Nanobody replacements at a mixed polar and hydrophobic site on PhnA

This site on the PhnA protein from Myxococcia posed a mixed chemical problem. Its helices, strands and loops placed hydrophobic side chains among lysines, arginines and exposed backbone, so a binder had to cover nonpolar surface while accommodating the charged and polar groups beside it. All structures and all changes in binding described here were computed, and none was checked by experiment.

Target sequence: MAKGKDKHNAYQNALQLLGKDLARRAKSKCELSGTPGTLRIFDLEGFGTEPSLDHTLMVCPEVAAHLEHKGLKGAALHYLETAVWSELPVIRRAAVRILEAVDEPWAREAIDNAKMMDANTAEDDEVY

Starting nanobody (VHH) sequence: QVQLQESGGGLVQAGGSLRLSCAVSGSTSNIFITGWYRQAPGKQREFVASINSDGDTNYRDSVKGRFTISRDNAKNTVYLQMNSLKPEDTAVYYCNAQALPPDGSRDPIEYWGQGTQVTVSS

The two are predicted to dock like this:
């Protein structure tokens, strides 16, 4: 159907524009781990929704695997303890997505910290 | 289609300097990161430095303070200024460019140069 092709083209065009904005926000590093090098675009809401900085991020391949709940070995996950304190809600949301697959007391504590930070940043946004 | 051509490698004494150049040609408007990687014999290729369209830079820890990546947009050329060179910097240096994933792919489109040899004698 021509309508389906038009939606696909519009989605792809939106992704291309978004990629440069993401690379700028990410400062060319993985937005969760800070690892420089090769990056990917990850969409927390899945492809098919309108791309947005609010639910997409730039991540290294290792973190992309963690977001798919693969390779969740404790030593490789230390970056999550910092990521939950990010001022960017999309980064905290991504960190929680990984943490929810880690059945350990420290991961539950990190999720609580993300919730605390959610309340703080929402309050800051309301100031102005 | 993007092509990358490195130049500026060579033999230099420890403590010396070299400037590598990477000329970028073709469809460059979709490139969001350009950088340098290096590979010594028998070792894995490793990240050295990167620069994005805003000029944000990142460096491997072992080269911070000694190497500087920069870009001349008029020439579509990325440079790596390497100062205080050490024998352990000896490697083939590769230019790399990453382009936007145009169809929602999670893998970047990566382009690589042929490499330029840097040899640092003690």
């Amino acid at each position: 159907m021509a309508k389906g092709k038009d939606k696909h083209n519009a989605y792809q065009n939106a992704l291309q524009l978004l990629g440069k904005d993401l690379a700028r926000r990410a400062k060319s590093k993985c937005e969760l781990s800070g690892t420089p090098g090769t990056l990917r675009i990850f969409d927390l809401e899945g492809f098919g929704t309108e791309p947005s900085l609010d639910h997409t991020l730039m991540v290294c391949p290792e973190v992309a695997a963690h977001l798919e709940h693969k390779g969740l070995k404790g030593a490789a996950l230390h970056y999550l303890e910092t990521a939950v304190w990010s001022e960017l809600p999309v980064i905290r949301r991504a960190a929680v997505r990984i943490l929810e697959a880690v059945d350990e007391p420290w991961a539950r504590e990190a999720i609580d910290n993300a919730k605390m930070m959610d309340a703080n940043t929402a309050e800051d946004d309301e100031v102005y | 289609q993007v092509q990358l051509q490195e130049s500026g490698g060579g033999l230099v004494q420890a403590g010396g300097s070299l400037r590598l150049s990477c000329a970028v040609s073709g469809s460059t408007s979709n490139i969001f990161i350009t950088g340098w990687y290096r590979q010594a014999p028998g070792k894995q290729r490793e990240f050295v430095a990167s620069i994005n369209s805003d000029g944000d830079t990142n460096y491997r820890d072992s080269v911070k303070g000694r190497f500087t990546i920069s870009r001349d947009n008029a020439k579509n050329t990325v440079y790596l200024q390497m100062n205080s060179l050490k024998p352990e910097d000896t490697a083939v240096y590769y230019c790399n460019a990453q382009a936007l994933p145009p169809d929602g792919s999670r893998d970047p489109i990566e382009y690589w140069g042929q490499g330029t040899q840097v040899t640092v004698s003690s």

Residues are numbered sequentially along each chain, not by an antibody scheme. Each variant was made from and compared with the reference, the best design up to that point.

The first variant combined Gly104→Thr and Pro108→Tyr in CDR3. Gly104 had grazed target Gln12, Leu15 and Phe47, and Pro108 had lightly touched target Leu39 and Arg40. The pair was predicted to be deleterious and was dropped. No reliable binding geometry emerged, so crowding by the larger side chains was only a possibility, and neither replacement could be blamed alone.

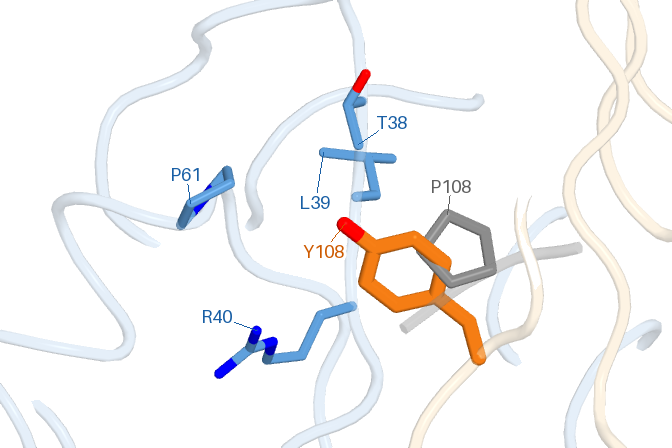
Pro108→Tyr near target Thr38, Leu39 and Arg40, with the old side chain in gray, the new one in orange and target residues in blue. Dashes in these pictures mark polar contacts in a single prediction; the text follows the consensus of the predictions, so the two can differ.

Gln98→Leu was paired with Pro108→Ser, both in CDR3. Gln98 had hydrogen-bonded to the backbone of target Leu39, a residue Pro108 only brushed. The predicted effect was neutral, and the reference stood. Leu98 packed against Leu39 while Ser108 bonded to its backbone, suggesting that one position had taken over the other's polar role. Elsewhere, binder Tyr37 and Arg106 gained packing, while binder Ser29 and Asp56 lost their contacts with target Lys20 and Lys27.

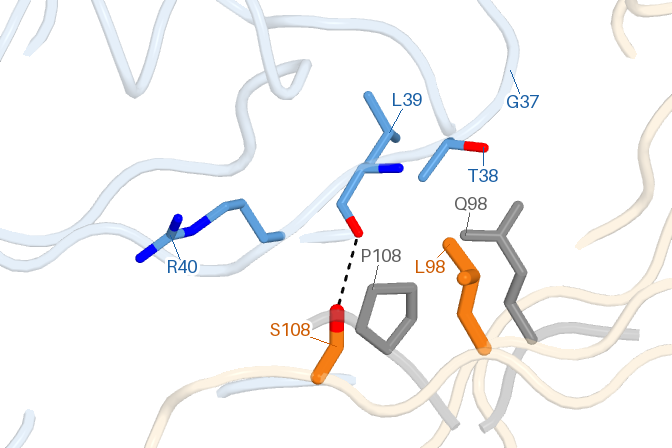
Gln98→Leu and Pro108→Ser beside target Gly37, Thr38, Leu39 and Arg40.

Another variant joined Asn58→Asp in CDR2 with Gln98→Arg. Asn58 had hydrogen-bonded to the backbone of target Lys27 and Ser28 and rested against Lys29 and Pro36, while Gln98 held the Leu39 backbone. This combination was predicted to be strongly deleterious and was discarded. The complex could not be modelled with confidence. Aspartate lacks asparagine's hydrogen-bond donor, and arginine brings bulk and positive charge to a basic site, so either could have contributed.

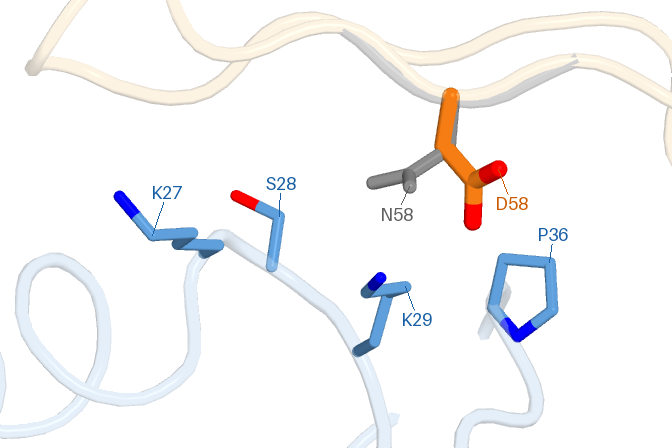
Asn58→Asp with target Lys27, Ser28, Lys29 and Pro36, the variant superimposed on the reference pose.

In CDR1, Ile33→Pro replaced a side chain that lay against target Ser28 and Leu39. It was predicted to be strongly deleterious, and isoleucine stayed. There was no dependable structure to inspect, but proline has a shorter reach, lacks a backbone NH and restricts the chain, so it may have disturbed both packing and local shape.

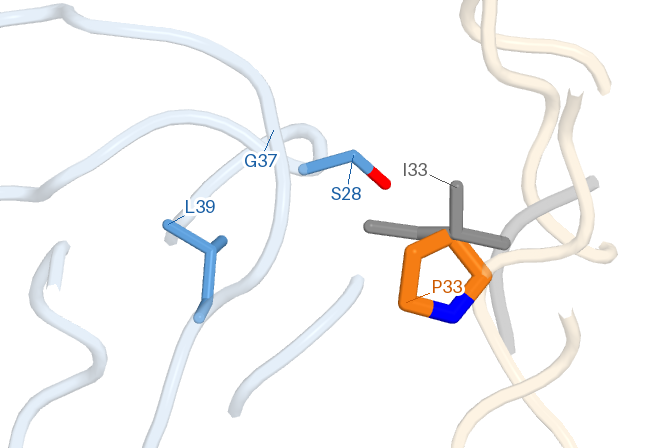
Ile33→Pro beside target Ser28, Gly37 and Leu39.

Asp103→Thr altered a CDR3 residue in marginal contact with target Gln12. The prediction was neutral, and the replacement was not kept. Threonine touched Gln12 just as lightly, although binder Asp56 lost its packing on target Lys27. The charge at position 103 apparently mattered little.

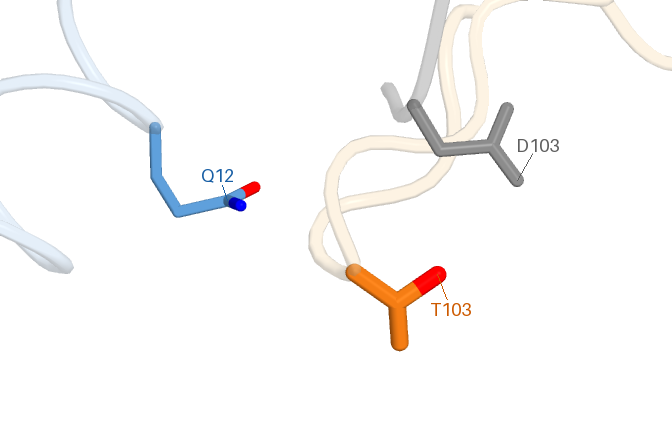
Asp103→Thr near target Gln12, with the reference binder superimposed on the variant's pose.

Gln98→Trp and Gly104→Leu were made together, at the glutamine bonded to target Leu39 and the glycine skimming target Gln12, Leu15 and Phe47. A strongly deleterious effect was predicted, leaving the reference unchanged. The binder could not be placed reliably. Loss of the glutamine's hydrogen bond and added bulk in CDR3 were both plausible causes, but they could not be separated.

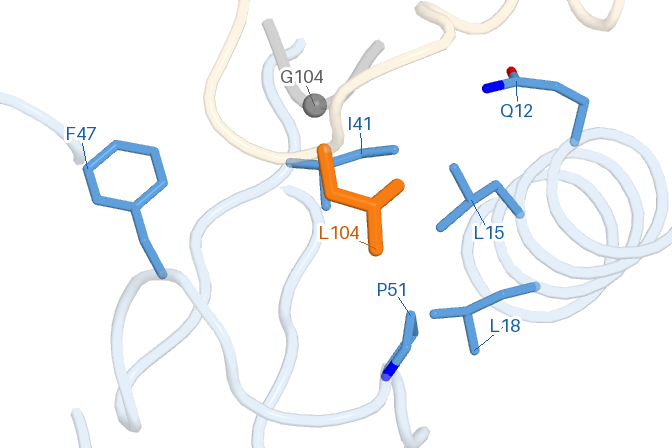
Gly104→Leu among target Gln12, Leu15, Leu18, Ile41, Phe47 and Pro51.

Phe32→Val changed a CDR1 residue whose ring had packed against target Ala23 and Met58. It was predicted to be deleterious and was set aside. Valine contacted Lys20 and Ala23 but no longer Met58, which suggested that the ring's reach was needed to span the target's helix and the neighboring strand.

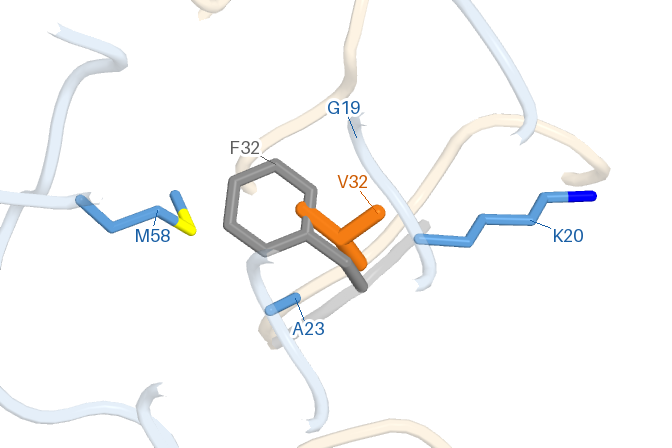
Phe32→Val with target Gly19, Lys20, Ala23 and Met58.

Pro101→Gly affected a CDR3 position with no persistent target contact. This variant was predicted to be neutral and was not carried forward. Gly101 brushed target Gln12, and binder Pro108 settled against target Leu39. The loop did not appear to depend on proline's rigidity here.

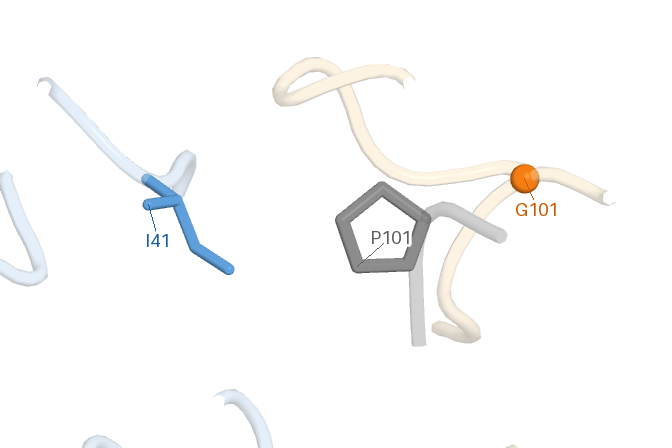
Pro101→Gly shown with target Ile41.

Next door, Leu100→Asn replaced a side chain resting on Gln16 and Gly19 of the target helix. The prediction was deleterious, so leucine remained. No trustworthy arrangement was obtained. A helix glycine leaves a shallow hollow that a nonpolar side chain can cover, and asparagine would probably pay to shed water there without finding good partners.

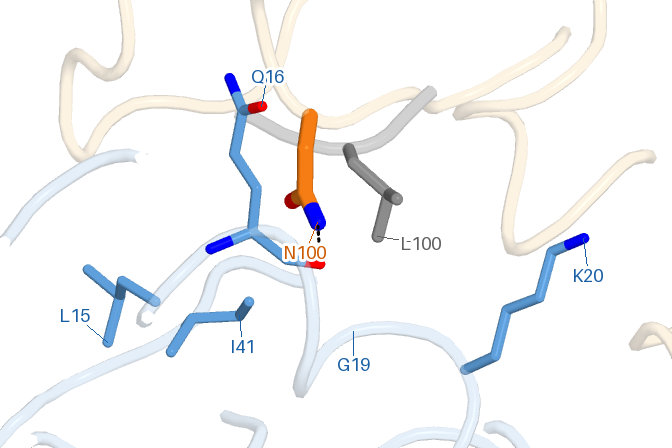
Leu100→Asn beside target Leu15, Gln16, Gly19, Lys20 and Ile41.

In CDR2, Asp56→Gly changed a residue that had lain against target Lys27. It was predicted to be deleterious and was not adopted. Glycine made only a glancing contact with target Ser28. The likely costs were the lost packing and negative charge beside the lysine, perhaps along with a looser loop.

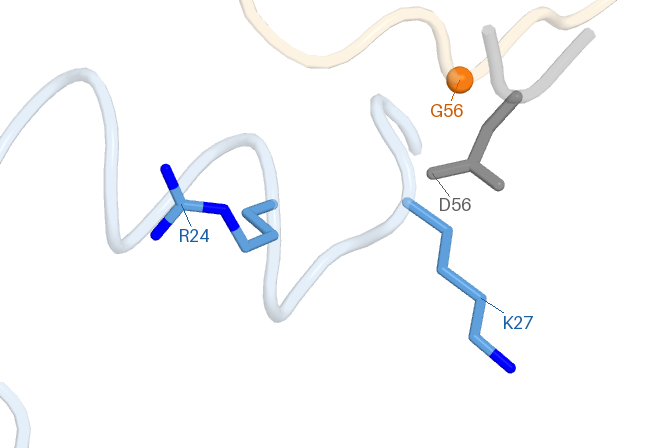
Asp56→Gly near target Arg24 and Lys27.

Gly104→Lys was tried alone, at the CDR3 position bordering target Gln12, Leu15 and Phe47. Its predicted effect was neutral, and the starting design remained the reference. Lysine only grazed target Phe47, possibly because its flexible chain could turn toward solvent. Glycine therefore did not seem essential, although this did not show whether threonine or leucine would be tolerated alone.

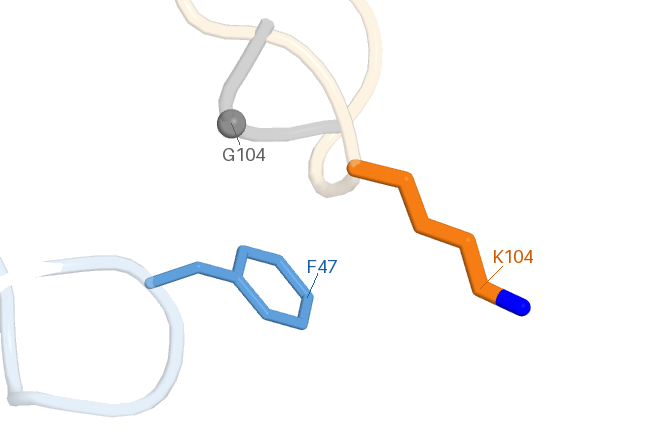
Gly104→Lys near target Phe47, with the reference binder superimposed on the variant's pose.

Ser50→Asn in CDR2 came with Pro101→Ser in CDR3. Neither original residue had made a lasting target contact. The pair was predicted to be beneficial and became the reference. Asn50 hydrogen-bonded to the backbone of target Ser28, whereas Ser101 still had no consistent partner. The longer amide reaching the target loop was a plausible explanation, but neither replacement was tested alone.

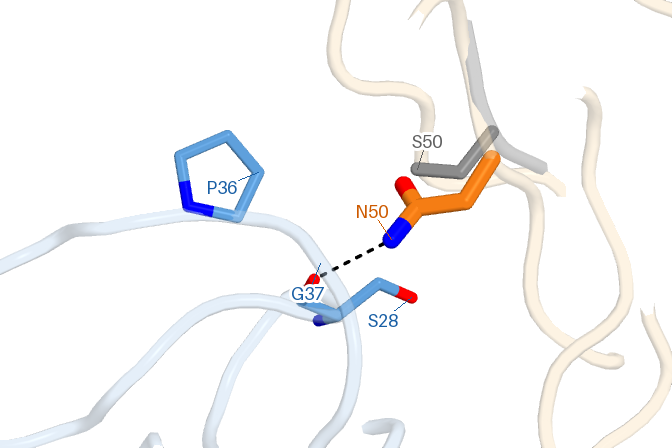
Ser50→Asn beside target Ser28, Pro36 and Gly37.

Arg106→Leu followed in CDR3. In the updated reference, Arg106 packed against target Ile41, shared a backbone-to-backbone hydrogen bond with it, and sat close to target Arg40. A beneficial effect was predicted, and the replacement was kept. Leucine retained the Ile41 packing without that hydrogen bond. It probably helped by removing repulsion between the arginines while still covering nonpolar surface.

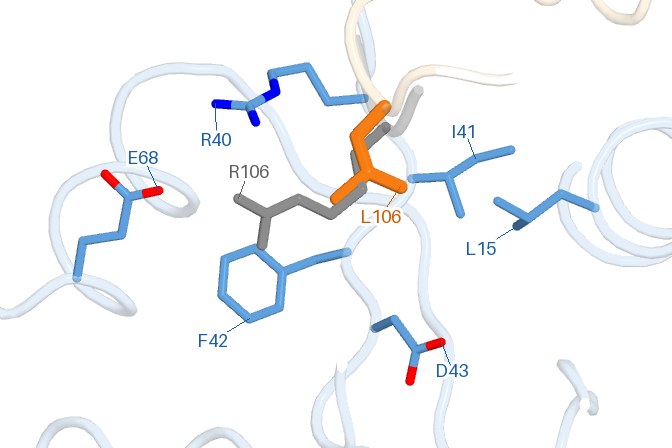
Arg106→Leu among target Leu15, Arg40, Ile41 and Asp43.

Ile33→Leu changed the CDR1 residue that now contacted target Ala23, Ser28 and Leu39. It was predicted to be beneficial and entered the reference. Leucine packed against Ser28 and Leu39 with no new partner, so the contacts did not explain the gain. Moving the side-chain branch away from the backbone may have eased the fit.

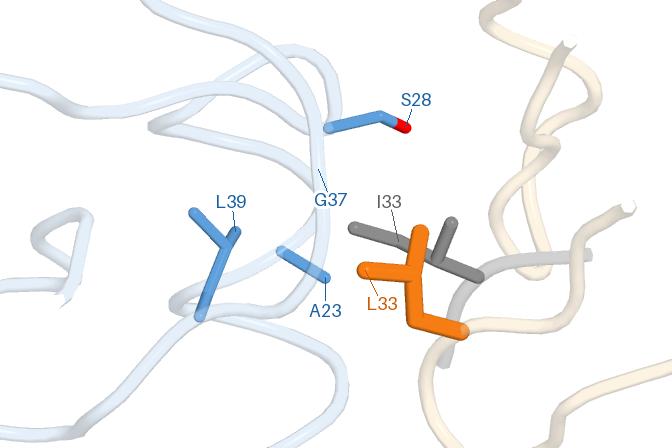
Ile33→Leu with target Ala23, Ser28, Gly37 and Leu39.

Asn50→Ser was combined with Leu100→Trp. Asn50 had bonded to the target Ser28 backbone, and Leu100 had nestled against target Leu15, Gly19 and Ile41. The variant was predicted to be strongly deleterious and was rejected. Ser50 scarcely reached Ser28, while Trp100 contacted Gly19, Ile41 and Met58. Binder Ser29 lost its hydrogen bond to target Lys20, and binder Phe32 lost its packing on Gly19 and Lys20, although binder Gln98 and Leu106 gained contacts. The large indole may have displaced CDR1 from the helix, but its effect could not be separated from the loss at position 50.

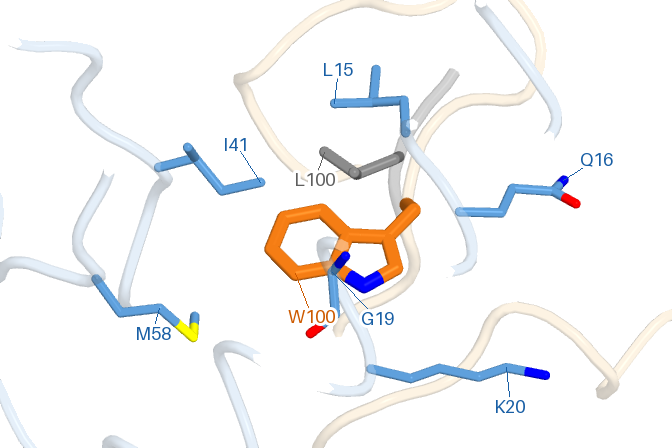
Leu100→Trp among target Leu15, Gly19, Lys20, Ile41 and Met58.

The best design overall carried Ile33→Leu, Ser50→Asn, Pro101→Ser and Arg106→Leu. Together these were predicted to be strongly beneficial relative to the start, and the interface was modelled with confidence.

Final sequence: QVQLQESGGGLVQAGGSLRLSCAVSGSTSNIFLTGWYRQAPGKQREFVANINSDGDTNYRDSVKGRFTISRDNAKNTVYLQMNSLKPEDTAVYYCNAQALSPDGSLDPIEYWGQGTQVTVSS

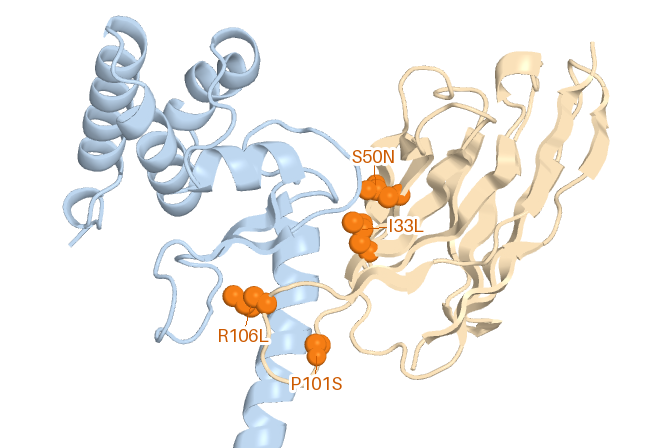
The whole final complex, with the target in pale blue, the binder in pale orange and side chains that differ from the start as orange spheres.

Overall, the predictions favored a binder that met the target's exposed backbone with neutral hydrogen-bonding groups and its basic side chains with acids. In the final model, binder Asn50, Asn52 and Asn58 engaged the region around target Ser28, while binder Asp54 and Asp56 formed salt bridges with target Arg24 and Lys27. Binder Gln98 and Tyr37 bonded to the backbone of target Leu39 and Thr38. Positions 37, 52 and 54 were never varied, so their importance rested on modelled contacts alone.

For the nonpolar surface, the predictions favored phenylalanine at binder position 32, long enough to reach target Met58, and leucines at 33, 100 and 106, covering target Leu39, Gly19 and Ile41. Binder positions 101, 103 and 104 each tolerated a single replacement. The predictions argued against proline at 33, a short side chain at 32, a polar amide at 100, glycine at 56 and positive charge beside target Arg40. Bulky residues at 98, 100 and 108, and aspartate at 58, also warranted caution, although each was tried only alongside another replacement.